The target is a LysR family transcriptional regulator from Psychrobacter, possibly just one domain of it.

Target sequence: MLDELIKIDIKTLRSFMAIVECQGVTAAQSRLNVTTSVISGHLTHLEDRLGMTLCHRGRAGFKLTEDGAAVYEACLSFTEAVASFQHQLHYIRQLDSVRGGHIRLCLIDQMPTLFL

Starting nanobody, numbered sequentially: QVQLQESGGGLVQPGGSLRLSCAASGLISRIRIMGWFRQAPGKEREFVAMIRTSDGSTDYADSVKGRFTISRDNGKNTVYLQMDSLKPEDTAVYYCAASGFSSSLLFRNGFINSWGQGTQVTVSS

Structure prediction before any mutation:
């Protein structure tokens, strides 16, 4: 599973999501702080790897395909899973920090309302 | 396969109120977002409001914010659009919409799996 995920360059997914959310390659440029050439290259690379056409650019402007909509929905699920994983790692780091420190006299800190 | 049936349209004076209803039937467990679009004569269908089935979160078109409220029943297969402070500009056919995508951006951009037949709302003195 992870080996297959490593084959997908995360930068191409990030660029695709930005294109969708900003409604175009030019608009995504300022959000990602890279050139439109880089963003277009990422989109082409992602499309080639998936064997899908995700977007069209025509006289009516940017349009997401049905495949593009499905891939974007999958990208949202992926980012939620990554965020959940990062949150778990954050708690592990905080728990390790608390275990490394000594418990202060929490009785004193907690007594002013009950036992003063 | 999801079927949608709207009701509650009609004629109302400016400043008046209406409440639209949309009942969903069929494979309703696959619905992630329900909402409303509207189409005025000679114009393209436009997003009005949506509600997410998972957490009840809502989104609105700027033109109706503060005047319209979307909600759903305890059974979660009927959605309502409470329309207050109605204006002549709100005159349109109102369509119920349902989507299996969870993204509000996809919903707003018309990636809709099922449409209702529409109900007319007319705001006129």

All structures and binding effects here are inferred by computation, not observed.

The first candidate mutates two residues in the binder's CDR3, serine 102 and leucine 105, both to asparagine. Ser102 hydrogen bonds to target Glu73 through both backbone and side chain, and Leu105 rests against target Glu21. Against the starting design, our initial reference, this likely loses heavily on binding. No reliable pose emerges, perhaps because Asn102 disturbs the hydrogen bonding or Asn105 is too polar.

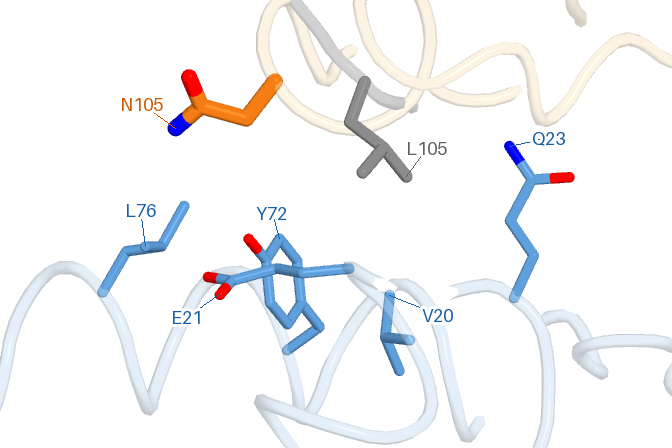
Leucine 105 to asparagine near target Val20, Glu21 and Tyr72, with the old side chain gray, the new one orange and the target blue. Dashes in these pictures mark polar contacts in a single prediction; the text goes by what most predictions agree on, which may be fewer bonds.

Next, still in CDR3, come serine 103 to alanine and asparagine 109 to methionine. Ser103 makes a backbone hydrogen bond to target Glu73, while Asn109 only grazes target Gln23. Computationally, this candidate binds better and becomes the reference. Ala103 keeps the bond, which needs no hydroxyl, Met109 packs against target Leu64, and binder Leu105 picks up target Tyr72. Extra nonpolar contact plausibly helps, though neither mutation is tested alone.

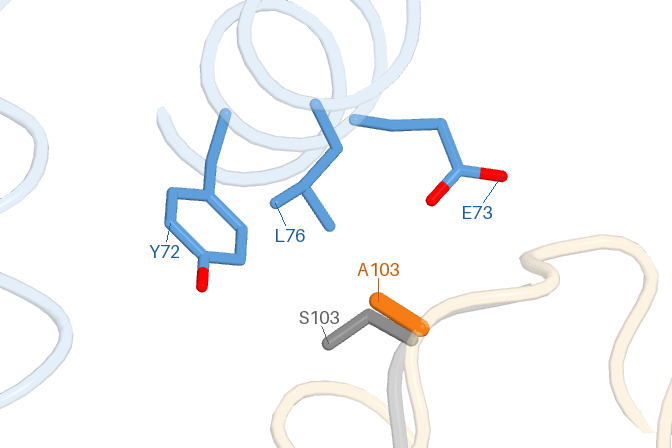
Serine 103 to alanine, with target Tyr72, Glu73 and Leu76.

Now take phenylalanine 101 to leucine with serine 102 to alanine. Phe101 covers target Ala69, Ala70 and Glu73, beside Ser102's bonds to that glutamate. The prediction is a regression from the reference. Leu101 reaches only Glu73, and Ala102 keeps only the backbone bond. Either loss could account for it.

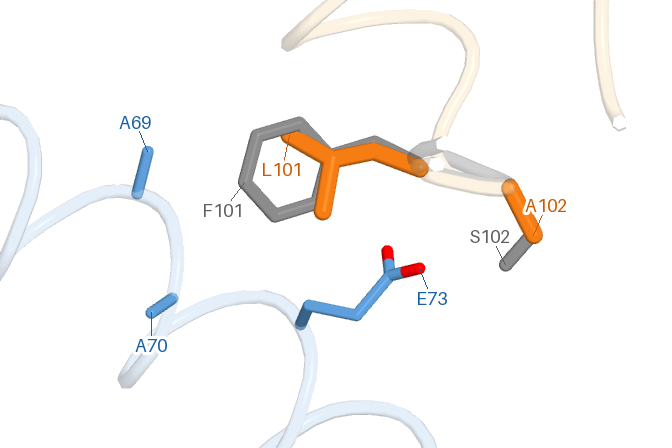
Phenylalanine 101 to leucine and serine 102 to alanine, with target Ala69, Ala70 and Glu73.

Serine 102 to threonine is then paired with leucine 106 to phenylalanine. The serine holds target Glu73, and Leu106 sits against target Ala69 and Tyr72. The computed verdict is a large loss, with no dependable pose. Threonine retains a hydroxyl, but both replacements add bulk, which may crowd the target helix.

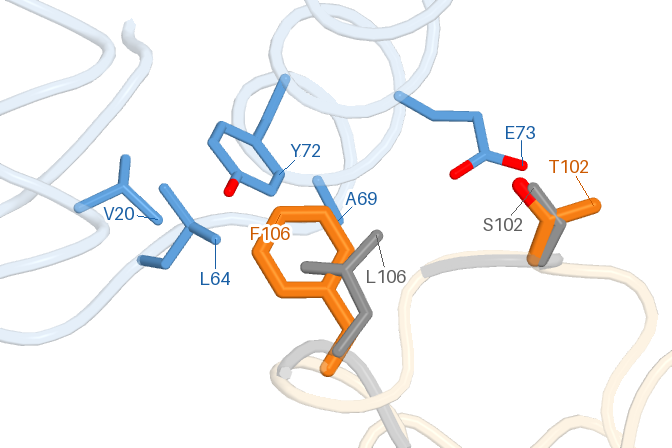
Serine 102 to threonine and leucine 106 to phenylalanine, overlaid on the reference pose by target Ala69, Tyr72 and Glu73.

Another candidate combines leucine 105 to phenylalanine with phenylalanine 111 to valine. In the reference, Leu105 touches target Val20, Glu21 and Tyr72, while Phe111, also in CDR3, spans target Leu64, Thr65, Glu66 and Ala69. This makes for a much worse predicted binder, with no convincing placement. Valine may be too short for that patch, or a ring at 105 may fit poorly.

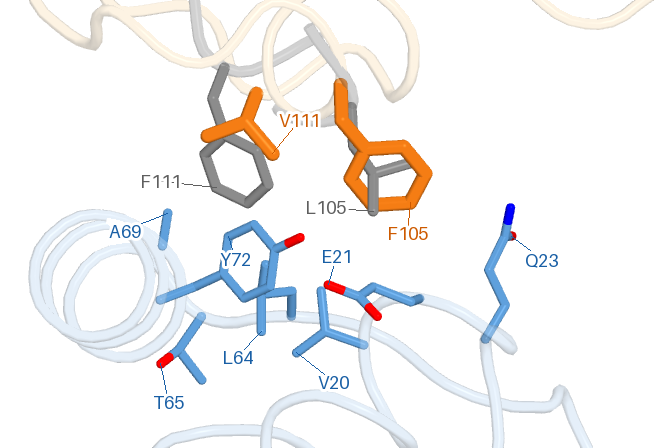
Leucine 105 to phenylalanine and phenylalanine 111 to valine, with target Val20, Glu21, Leu64 and Tyr72.

Then come alanine 103 to serine, methionine 109 to asparagine and phenylalanine 111 to isoleucine. The outgoing residues contact target Glu73, Leu64 and the Leu64 to Ala69 patch, respectively. With these applied, binding is presumably much reduced, and the pose becomes uncertain. The first two mutations simply restore the starting design, which does have a defined interface, so Ile111 is implicated. Hydrophobicity alone seems insufficient there.

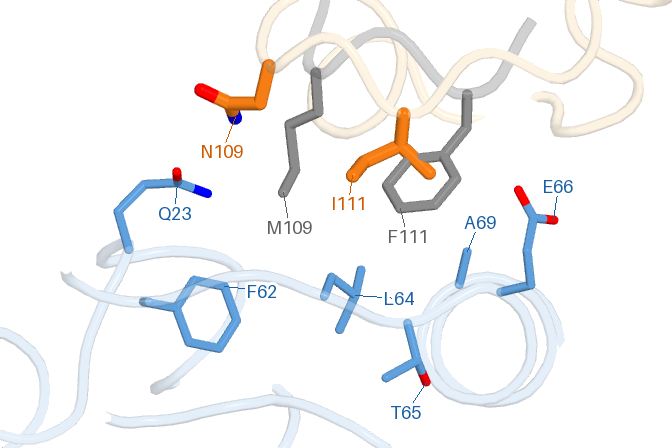
Phenylalanine 111 to isoleucine and methionine 109 to asparagine, with target Gln23, Leu64, Glu66 and Ala69.

Serine 102 to tyrosine, leucine 106 to histidine and phenylalanine 111 to asparagine together replace the binder's contacts with target Glu73, Tyr72 and the Leu64 patch. Against the reference, this likely loses badly. No credible complex forms. Added bulk at 102 and polarity at two packing positions are all possible causes.

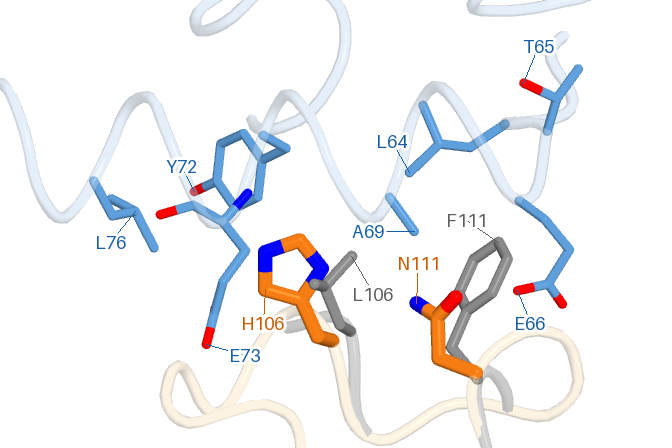
Leucine 106 to histidine and phenylalanine 111 to asparagine, overlaid on the reference pose by target Leu64, Ala69 and Tyr72.

Consider leucine 106 to tyrosine with phenylalanine 111 to tryptophan, at two positions that share target Ala69. In the calculation, this candidate binds far less favorably and finds no settled pose. Two enlarged side chains may compete for the same space.

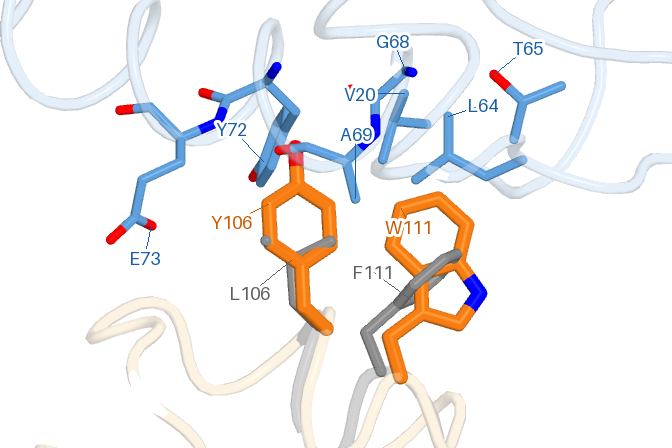
Leucine 106 to tyrosine and phenylalanine 111 to tryptophan, overlaid on the reference pose by target Leu64, Ala69 and Tyr72.

The following candidate has serine 102 to glutamine, leucine 106 to valine and phenylalanine 111 to methionine. The originals meet target Glu73, Tyr72 and the Leu64 patch, respectively. The model shows a steep regression, without a trustworthy pose. Val106 and Met111 stay hydrophobic, so shape may matter, although the longer Gln102 could equally be responsible.

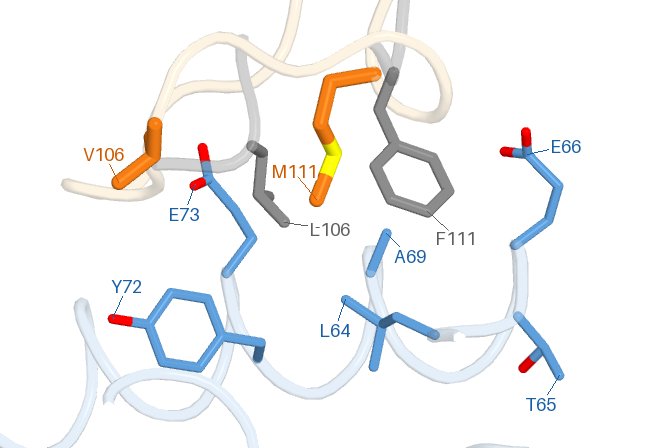
Leucine 106 to valine and phenylalanine 111 to methionine, overlaid on the reference pose by target Leu64, Ala69 and Tyr72.

Serine 102 to isoleucine and leucine 106 to serine revisit the contacts with target Glu73 and with Ala69 and Tyr72. The predicted verdict is a heavy loss, with the binder's position unresolved. Isoleucine has no hydroxyl to offer the glutamate and serine has little packing surface, so both probably mismatch their surroundings.

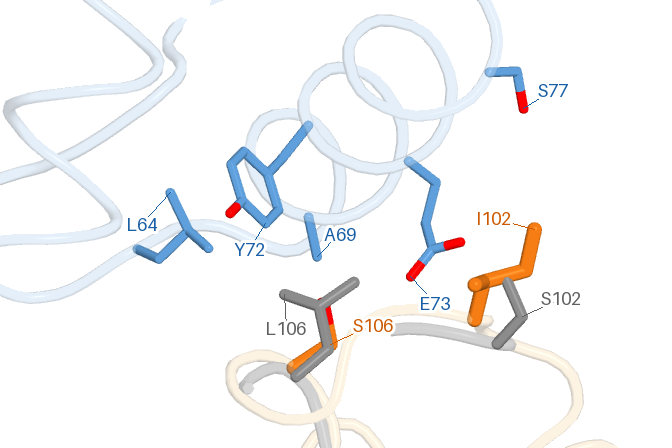
Serine 102 to isoleucine and leucine 106 to serine, with target Ala69, Tyr72 and Glu73.

Next are phenylalanine 101 to tyrosine and leucines 105 and 106 to phenylalanine. Phe101 lies over target Ala69 and Ala70, and both leucines touch target Tyr72. The expected result is a far worse binder, lacking a clear pose. Adjacent rings might overfill the space by Tyr72, but the three effects cannot be separated.

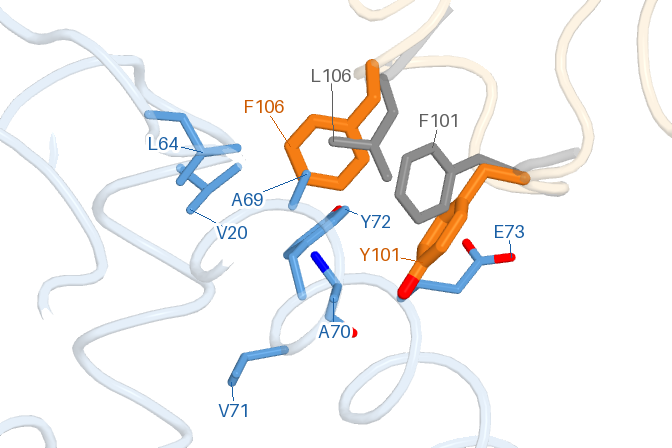
Phenylalanine 101 to tyrosine and leucine 106 to phenylalanine, overlaid on the reference pose by target Ala69, Ala70 and Tyr72.

Over in CDR2, threonine 53 to leucine changes a residue with no persistent target contact. With it applied, predicted binding is enhanced, and this becomes the reference. Leu53 makes no lasting contact either, so the contacts do not explain the gain.

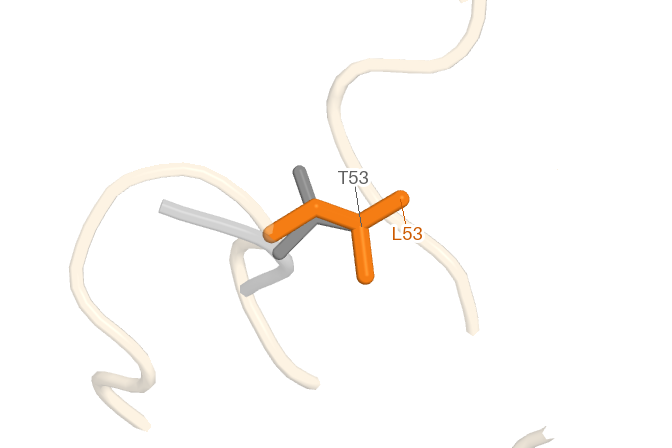
Threonine 53 to leucine, with no target residue near enough to draw.

Back in CDR3 come alanine 103 to arginine, leucine 105 to tyrosine and phenylalanine 111 to arginine. The old residues meet target Glu73, the Val20, Glu21 and Tyr72 cluster, and the Leu64 patch. Against the reference, this likely loses by a wide margin, and no firm pose results. The nearby target glutamates might attract arginine, but any such benefit appears outweighed by disrupted packing.

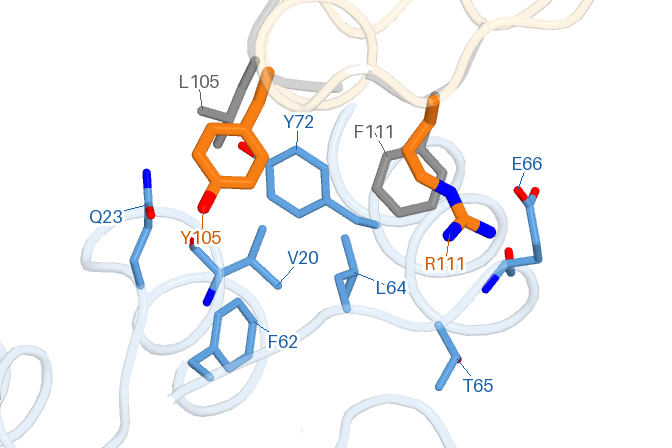
Leucine 105 to tyrosine and phenylalanine 111 to arginine, overlaid on the reference pose by target Val20, Leu64, Glu66 and Tyr72.

Leucine 105 to tyrosine is now tried alone, at the position touching target Val20, Glu21 and Tyr72. Computationally, it binds much more poorly. Tyr105 keeps Glu21 and Tyr72 but loses Val20, suggesting that leucine's branched shape fits where a flat ring does not. This mutation could have been enough to sink the previous candidate.

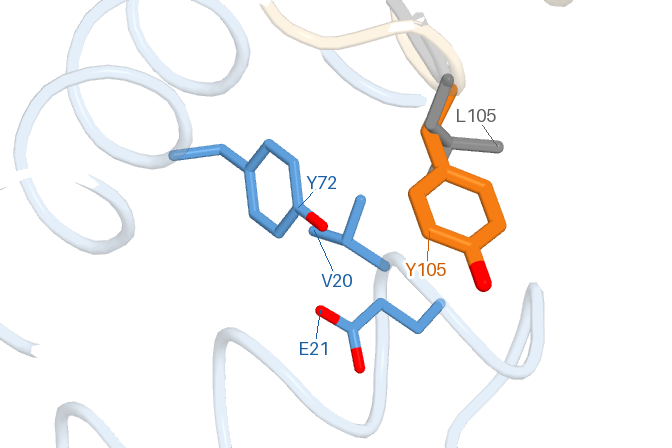
Leucine 105 to tyrosine, with target Val20, Glu21 and Tyr72.

A further CDR3 candidate carries glycine 100 to lysine, phenylalanine 101 to tyrosine and asparagine 113 to isoleucine. Gly100 just brushes target Glu73, Phe101 covers target Ala69, Ala70 and Glu73, and Asn113 has no consistent contact. The prediction is an improvement, so all three enter the reference. Tyr101 keeps the same partners, while Lys100 and Ile113 make no stable contact. Lysine might complement the acidic surface from a distance, but the contacts do not explain the gain or single out a mutation.

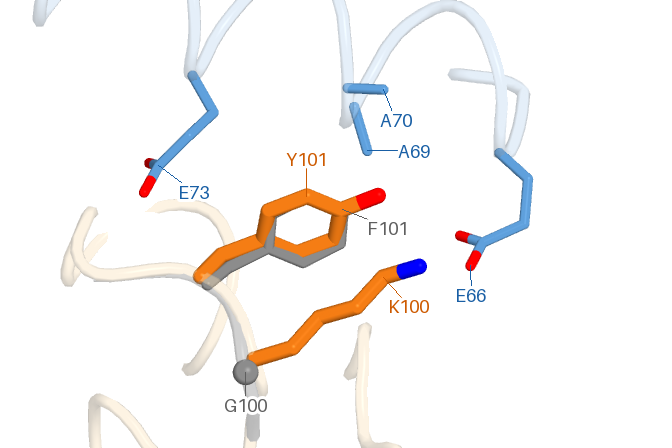
Glycine 100 to lysine and phenylalanine 101 to tyrosine, with target Glu66, Ala69, Ala70 and Glu73.

Phenylalanine 111 to tryptophan, by itself, changes the ring lying on target Leu64, Thr65, Glu66 and Ala69. The computed verdict is a loss. Trp111 touches the same residues, so the contacts offer no explanation, though the larger ring may sit less snugly.

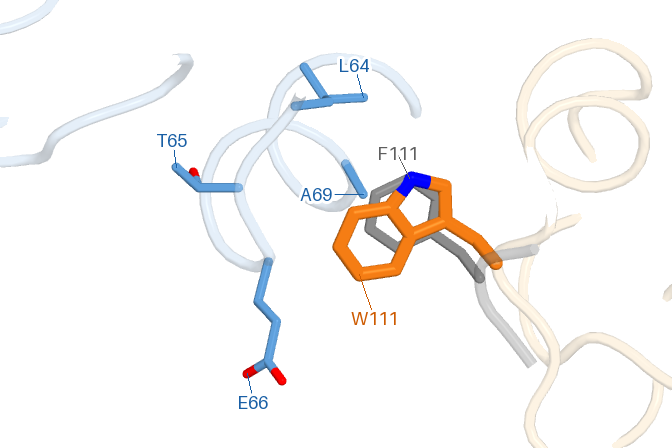
Phenylalanine 111 to tryptophan, with target Leu64, Thr65, Glu66 and Ala69.

The best design overall carries Leu53, Lys100, Tyr101, Ala103, Met109 and Ile113. It has a confidently modelled interface and is predicted to bind far better than the start.

Final sequence: QVQLQESGGGLVQPGGSLRLSCAASGLISRIRIMGWFRQAPGKEREFVAMIRLSDGSTDYADSVKGRFTISRDNGKNTVYLQMDSLKPEDTAVYYCAASKYSASLLFRMGFIISWGQGTQVTVSS

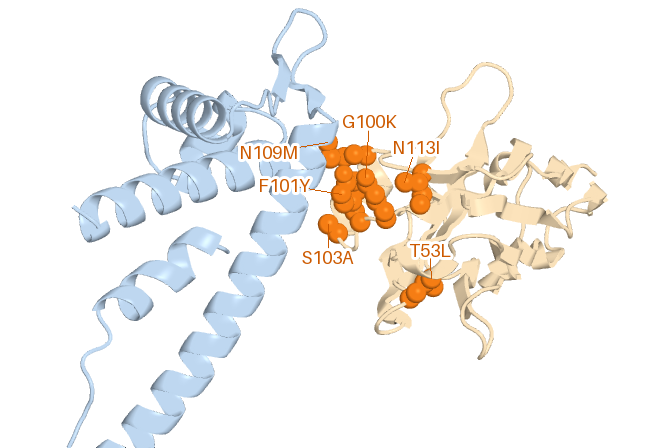
The final complex, target pale blue and binder pale orange, with side chains that differ from the start as orange spheres.

For this target, the predictions favor a CDR3 that combines close packing with hydrogen bonds to target Glu73. Those bonds come from serine at binder position 102 and the backbone at 103, where alanine suffices. Position 101 suits phenylalanine or tyrosine over target Ala69 and Ala70. The models prefer leucine at 105 against target Val20, Glu21 and Tyr72, leucine at 106 against Ala69 and Tyr72, and phenylalanine at 111 across the Leu64 to Ala69 patch. Methionine at 109 adds contact with target Leu64.

They disfavor larger residues at 102 and aromatic or polar replacements for the two leucines, while at 111 neither a smaller side chain nor a larger ring matches phenylalanine. Much of that evidence comes from combined mutations, with the clearest warnings being tyrosine at 105 and isoleucine or tryptophan at 111. The predictions favor preserving this core and exploring the positions around it.